A leucine lay near the middle of this site, on a helix with an isoleucine one turn along and acidic side chains scattered around it. The target was a LytR/AlgR family response regulator transcription factor from Ruminococcus bicirculans, possibly just one domain of it, and the binder was a 64-residue minibinder. All structures here were computed, and each binding change reflects a prediction about that variant's interface, not a measurement.

Target: MIRVAICDDDKHMQESLSKYLLDYSIQCDREIDHAEFDTCEELMDEYLKGNSFDVILLDIEFKNNDEKQMNGIELGKRLRGLYANDNTAIVYVTSYGEYAIDSIKIRPYDYIKKPITYERIVEFFETYYLDQAKRKKGV

Starting binder: SRYSYGEAKRMIKRLYRRLKRLGASKDAQIAELEALAEELIRQGAEEPKKIMMVYESYAKKIRQ

Folding the sequences together gives this model.
Amino acid sequence: MIRVAICDDDKHMQESLSKYLLDYSIQCDREIDHAEFDTCEELMDEYLKGNSFDVILLDIEFKNNDEKQMNGIELGKRLRGLYANDNTAIVYVTSYGEYAIDSIKIRPYDYIKKPITYERIVEFFETYYLDQAKRKKGV
Amino acid sequence: SRYSYGEAKRMIKRLYRRLKRLGASKDAQIAELEALAEELIRQGAEEPKKIMMVYESYAKKIRQ
């Protein structure tokens, strides 16, 4: 079973990703559960409660331009700083492909450019499962 | 609520596996899964939209 967090303030995006994850899980017989978060602070709060995720699908820029709100880059930096042994796959899902340089220190697992498709989600997870199998063999 | 989403999802999956092992027709499998999803929602299960999506995804898999 892998746990996936979806962190995006766009409800239509949350619904699309939720549908793709569920369809992928059932069609390909993968054990996946997911949760949706409207803000980076809400996801951070789950980690502070002692909960964690295997994969985070994370928007970089939220529509709210409030300078006090944590963006996806800040969340990634905070998770890496506070949870040194955390192997969470951080995946940025965004319209802003050119922000990849700002995330280099986070070592994101992947970038997915919007608009997102079911086929791209399948491609990501099939690669992810292959990588997990390799890590078990190589360790 | 009476059922968490996780419990409802597991119940639907168990029924799918059982119906497949029994060799039920595609139409019978879809009808039984739909009935379970609707009953779970009527009993107050969490996340009724997601429960229906679970049923619909299994129905799609069966029809293929």

At the outset, the binder's third helix lay across the target's L22 and I26, while its first helix reached toward E31 and D33. Each candidate was built on the best design so far, the baseline, and compared with it.

The first candidate combined K13→H and R17→M in the binder's first helix. K13 had formed a salt bridge with the target's E31, and R17 had no steady partner. With these mutations, the binder's predicted hold on the target loosened. The complex could not be modelled reliably, though removing positive charge near an acidic loop was a plausible cause.

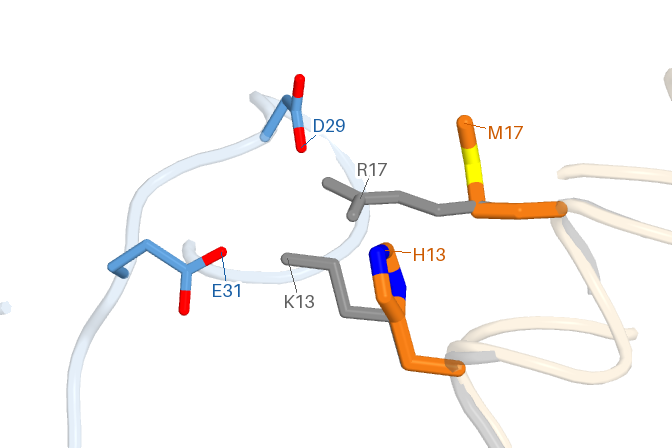
K13→H and R17→M overlaid on the earlier pose near D29 and E31, with old side chains gray, new ones orange and target residues blue. Only one of the repeated predictions is pictured each time, with dashes for its possible hydrogen bonds; the discussion ignores those that don't recur across predictions.

Next came M53→Y and Y55→F in the third helix. M53 had rested against the target's K19 and L22, while Y55 made no regular contact. With the pair applied, predicted binding was roughly maintained. The pose was again too uncertain to interpret, and the baseline stayed.

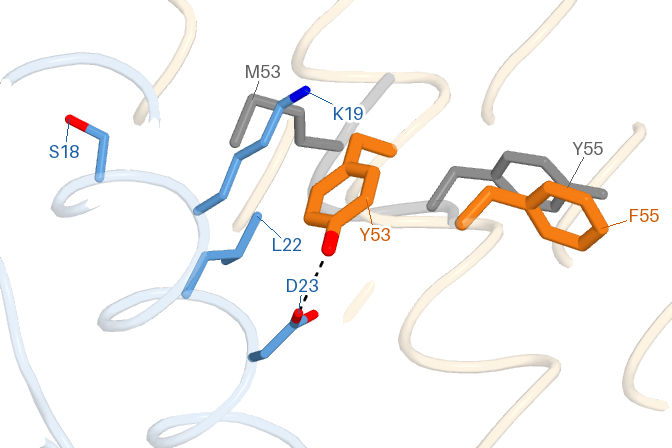
M53→Y and Y55→F, with target S18, K19, L22 and D23.

E47→R changed a loop residue with no steady partner, and K50→L replaced a lysine that had engaged the target's H34 and E36. Compared with the baseline, the two produced tighter predicted binding and were carried forward. R47 took over the salt bridge to E36 and L50 settled against L22, although binder K60 lost its bridge to D23. The likely gain was a division of labor, with charge supplied from the loop and a nonpolar side chain beside the leucine.

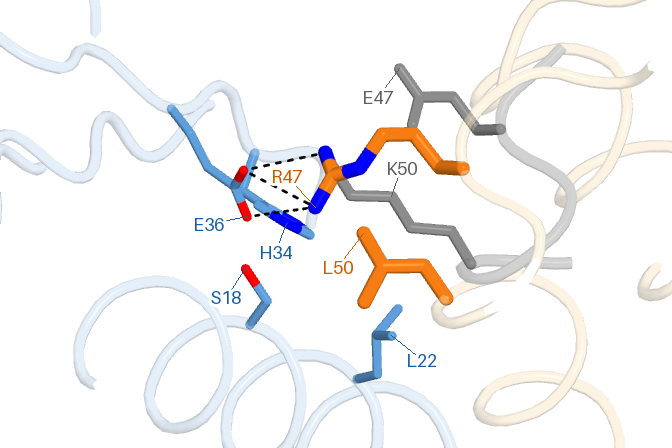
K50→L and E47→R, with target S18, L22, H34 and E36.

Another candidate carried K9→Y, L50→M and M53→I. K9 had hydrogen-bonded to the backbone of the target's I32, L50 had touched L22, and M53 had touched K19. Predicted binding afterward was about the same, so none was kept. Y9 only grazed the target helix, M50 moved to S18, and I53 met K19 and L22. Small losses and gains may have cancelled.

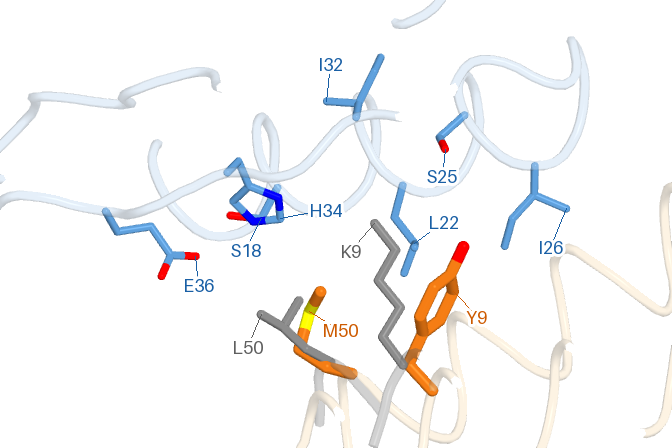
K9→Y and L50→M, with target residues including S18, L22, I26 and I32.

Y5→F, A8→G and M53→H were then tried together. Y5 had brushed the target's L22 and H34, A8 had no partner, and M53 lay against K19. With these mutations, the modelled hold tightened greatly, and all three entered the baseline. F5 packed against L22, while H53 spanned K19, L22 and D23 and hydrogen-bonded to D23. G8 made no contact. Better burial of the leucine and a ring able to bond with the aspartate were both plausible contributors, but the credit could not be divided.

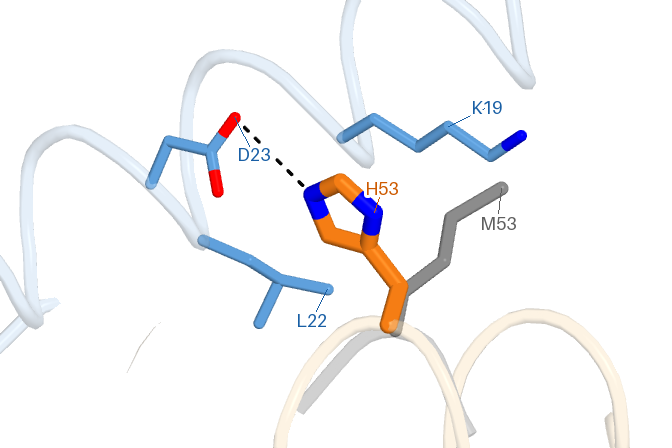
M53→H, with target K19, L22 and D23.

K60→R stood alone, replacing a lysine that by now only skimmed the target's Q27. With it applied, predicted binding was enhanced, and it was retained. R60 formed a salt bridge with D23, although binder R17 lost one it had acquired with E31. Arginine's longer reach and broad guanidinium group probably suited the aspartate better.

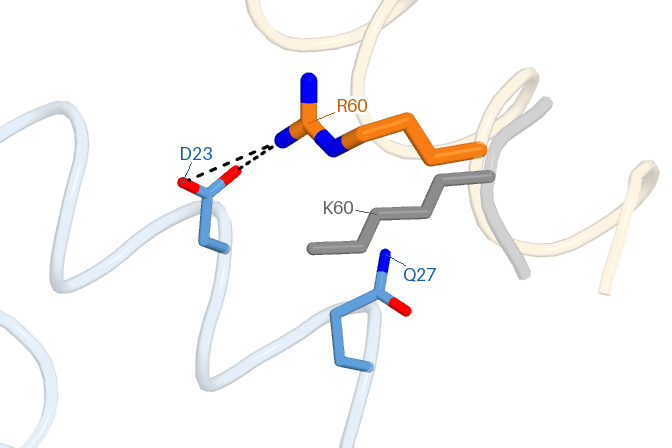
K60→R, with target D23 and Q27.

H53→L and K61→R followed. H53 had covered the target's K19, L22 and D23, and K61 had engaged both the side chain and backbone of I26 and paired with D29. Against the baseline, these produced far looser predicted binding and were discarded. L53 touched only K19, while R61 kept the polar contacts but stopped packing against I26. Losing the histidine's broad footprint seemed the likelier cause, though either mutation could have contributed.

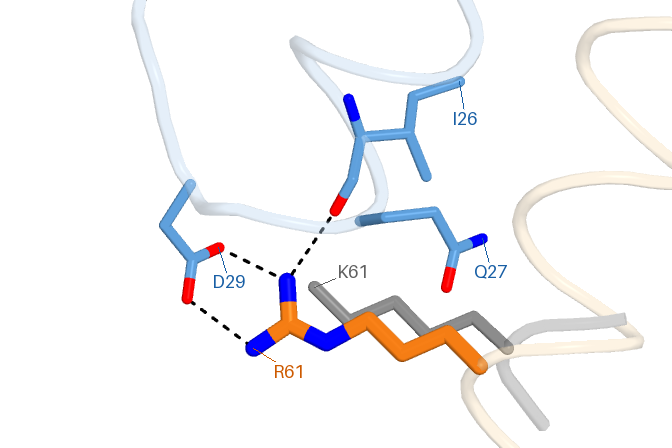
K61→R, with target I26, Q27 and D29.

R47→Y replaced the loop arginine that paired with the target's E36. Binding after this mutation was predicted to be weaker, and the arginine stayed. The tyrosine hardly reached E36, and a neutral ring presumably could not replace the attraction between opposite charges.

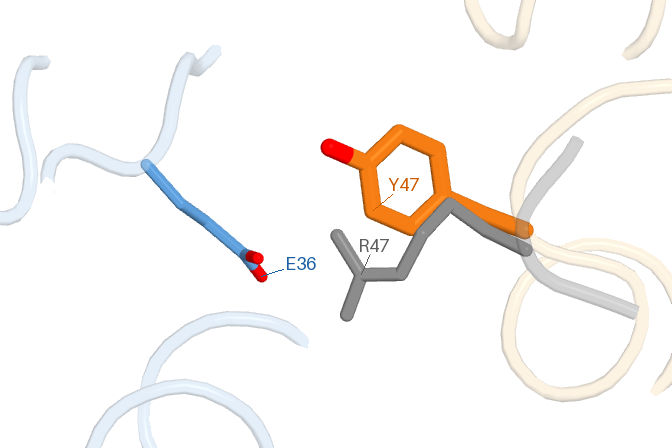
R47→Y, with target E36.

K49→G and L50→Y altered the start of the third helix, where K49 had grazed the target's E15 and L50 had covered S18, K19 and L22. With both, the predicted hold was essentially unchanged, and the baseline stood. G49 touched nothing, while Y50 kept the leucine's contacts, reached E15 and hydrogen-bonded to E36. There was evidently room for a ring, but glycine's low helix propensity may have offset any benefit.

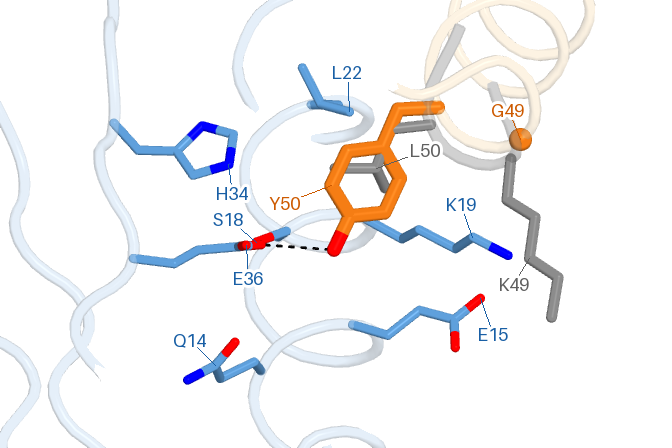
L50→Y and K49→G, with target residues including E15, S18, K19, L22 and E36.

R47→H and H53→T changed the binder's partners for the target's E36 and for the K19, L22 and D23 patch. With them applied, predicted binding was reduced, and neither was kept. H47 made only glancing contact with E36, and the short T53 retained K19 and L22 but missed D23. Either lost link to an acidic residue could have explained the decline.

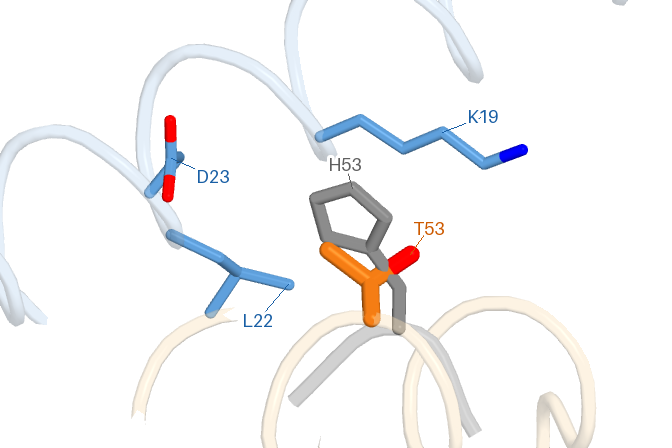
R47→H is not detailed in this view of H53→T, with target K19, L22 and D23.

I51→L changed a third-helix residue with no steady target contact. Compared with the baseline, it produced roughly equivalent predicted binding and was not adopted. The leucine stayed clear of the target too, as one might expect of so conservative a swap.

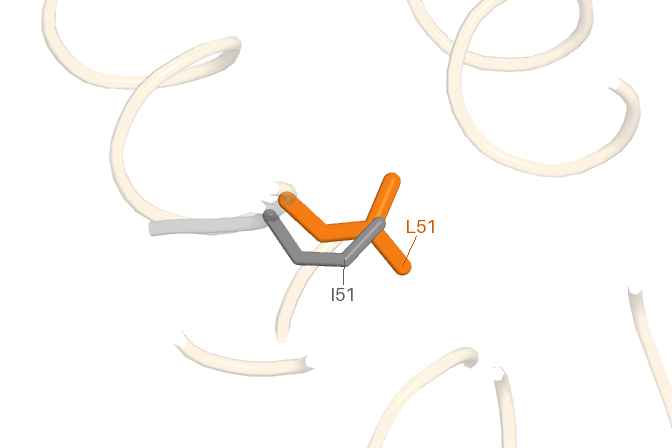
I51→L, with no target residue near enough to draw.

Q29→M, in the second helix, came with K49→D. Q29 had no partner, and K49 only brushed the target's E15. Binding after these mutations was predicted to be stronger, and both joined the baseline. The contacts did not explain this: M29 stayed off the target, and D49 sat near the similarly charged E15. Aspartate often stabilizes the start of a helix, so an effect within the binder was conceivable.

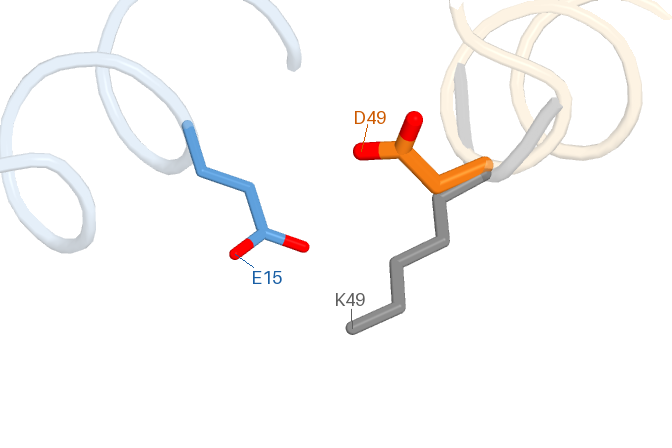
K49→D, with target E15.

V54→L and R60→D replaced a valine resting on the target's L22 and the arginine paired with D23. With these, the modelled hold loosened, and the baseline stayed. L54 shifted to I26, D60 merely grazed Q27, and binder S57 lost contacts with I26 and Q27. Reversing the charge near D23 was the obvious suspect, although the bulkier leucine may also have nudged the helix.

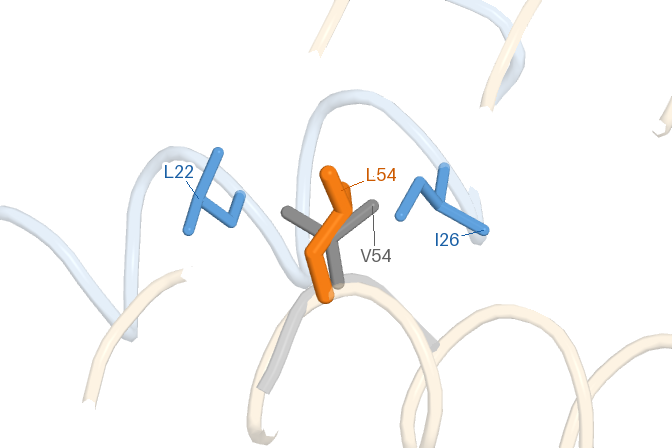
V54→L, with target L22 and I26.

S57→R replaced a serine that hydrogen-bonded to the target's D23 and Q27 and lay against I26. With it applied, predicted binding was sharply reduced, and the serine was kept. R57 touched all three residues but made no hydrogen bond to D23, and the binder's R60 and K61 lost their bridges to D23 and D29. New bridges from the first helix did not compensate. The arginine was probably too large for this close approach and displaced its neighbors.

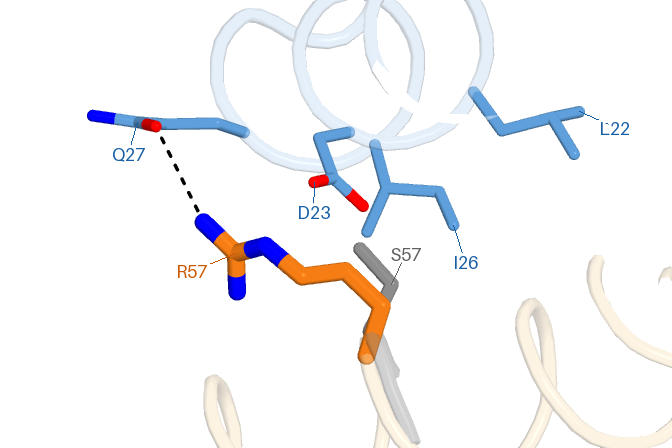
S57→R, with target L22, D23, I26 and Q27.

H53→F and V54→I were tried next. H53 had packed along the target's K19, L22 and D23, hydrogen-bonding to D23 and the K19 backbone, while V54 touched L22. Relative to the baseline, they produced about equivalent predicted binding and were not retained. F53 covered the same residues without hydrogen bonds, and I54 added I26. A flat ring's shape may therefore have mattered as much as its polarity, unless the isoleucine masked a loss.

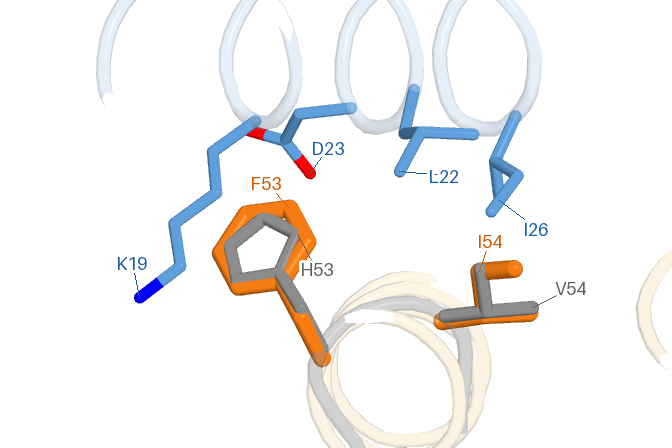
H53→F and V54→I, with target K19, L22, D23 and I26.

F5→Y and R60→M altered the ring against the target's L22 and the arginine bridging to D23. Binding afterward was predicted to be far weaker, and both were dropped. Y5 still met L22 and also touched H34, whereas M60 had no steady partner. The lost salt bridge was a likely cause, though burying the tyrosine hydroxyl might have added a penalty.

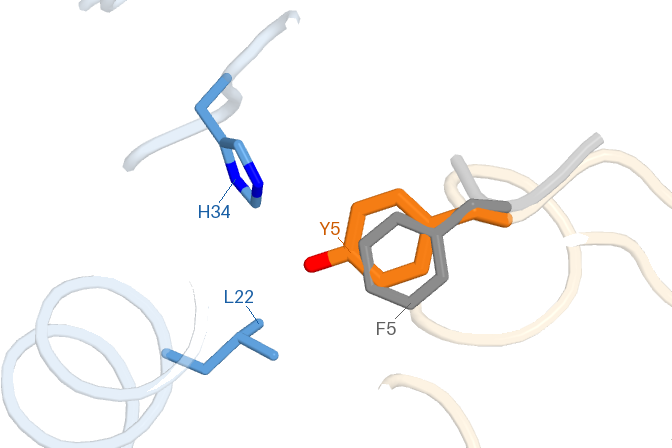
F5→Y, with target L22 and H34.

E32→L changed a second-helix residue with no target contact, and R47→K changed the partner of the target's E36. With these mutations, the predicted hold loosened, so the baseline remained. K47 still bridged to E36 and L32 touched nothing, leaving no clear explanation. Lysine may have paired less well than arginine, or the exposed leucine may have unsettled the binder.

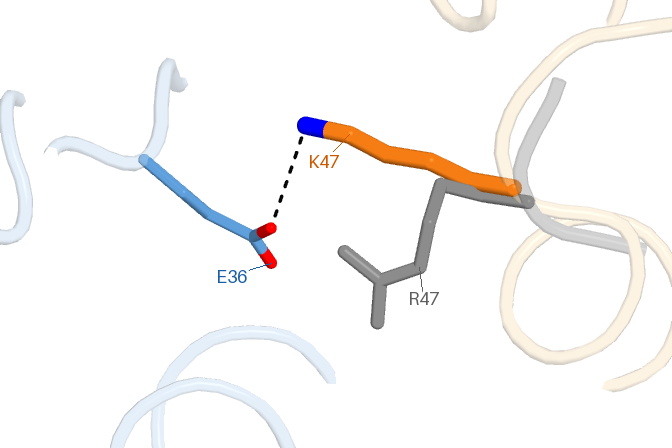
R47→K, with target E36.

R17→E came with V54→I. R17 was again bridging to the target's E31, and V54 lay against L22. With the pair applied, predicted binding was roughly maintained, and neither was adopted. E17 lost the bridge, while I54 touched both L22 and I26. That intermittent bridge may have mattered little, or the extra packing may have balanced its loss.

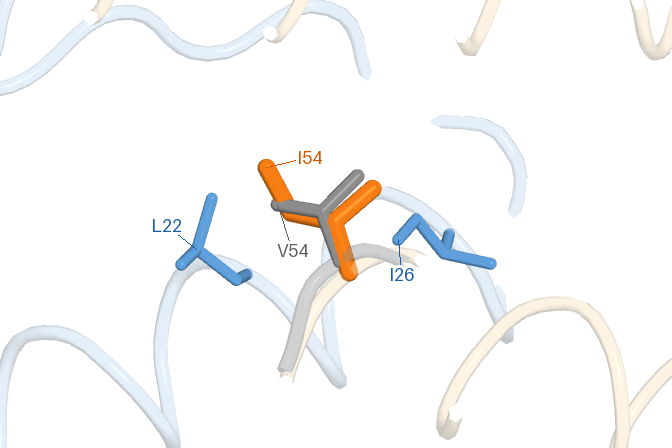
V54→I, with target L22 and I26.

H53→Q and Y58→M replaced the ring spanning the target's K19, L22 and D23 and the ring resting on I26. Compared with the baseline, they produced far looser predicted binding and were discarded. Q53 lost D23 and the histidine's hydrogen bonds. M58 still touched I26, but the binder's K13, L50 and S57 each gave up contacts. Trading rigid rings for flexible chains probably left the helix less well seated.

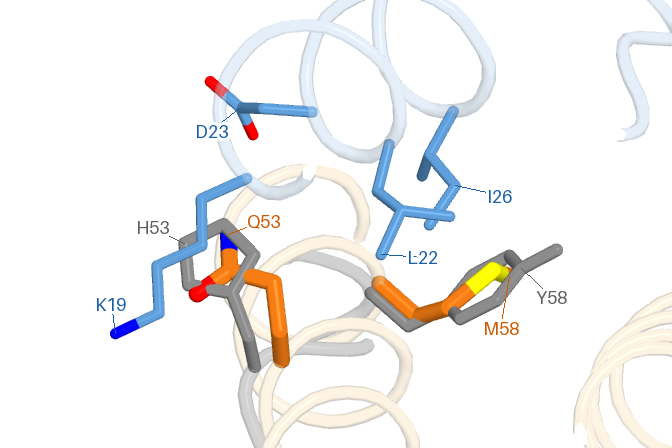
H53→Q and Y58→M, with target K19, L22, D23 and I26.

The best design overall was the baseline established by Q29→M and K49→D, which also carried Y5→F, A8→G, E47→R, K50→L, M53→H and K60→R. Its interface was modelled confidently, and its predicted binding was far stronger than the starting binder's.

Final binder: SRYSFGEGKRMIKRLYRRLKRLGASKDAMIAELEALAEELIRQGAERPDLIMHVYESYARKIRQ

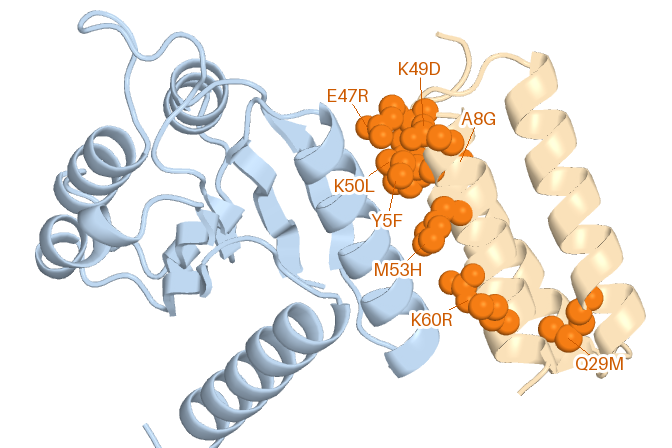
The final complex, with the target pale blue, the binder pale orange and side chains that differ from the start as orange spheres.

The predictions favored a binder that covered the target's L22 and I26 with nonpolar side chains, here F5, L50, V54 and Y58, with some latitude in size at 50 and 54. Position 53 did best with a flat ring spanning K19, L22 and D23, either histidine or, alongside I54, phenylalanine. Position 57 favored the small serine, bonding to D23 and Q27. Around this core, the favored design met the target's acids with positive charge, most clearly through R47 to E36 and R60 to D23, with K9, K13 and K61 facing D33, E31 and D29. The predictions argued against a bulky residue at 57 and against losing either of those arginines, and, less directly because other mutations came along, against leucine, threonine or glutamine in place of H53.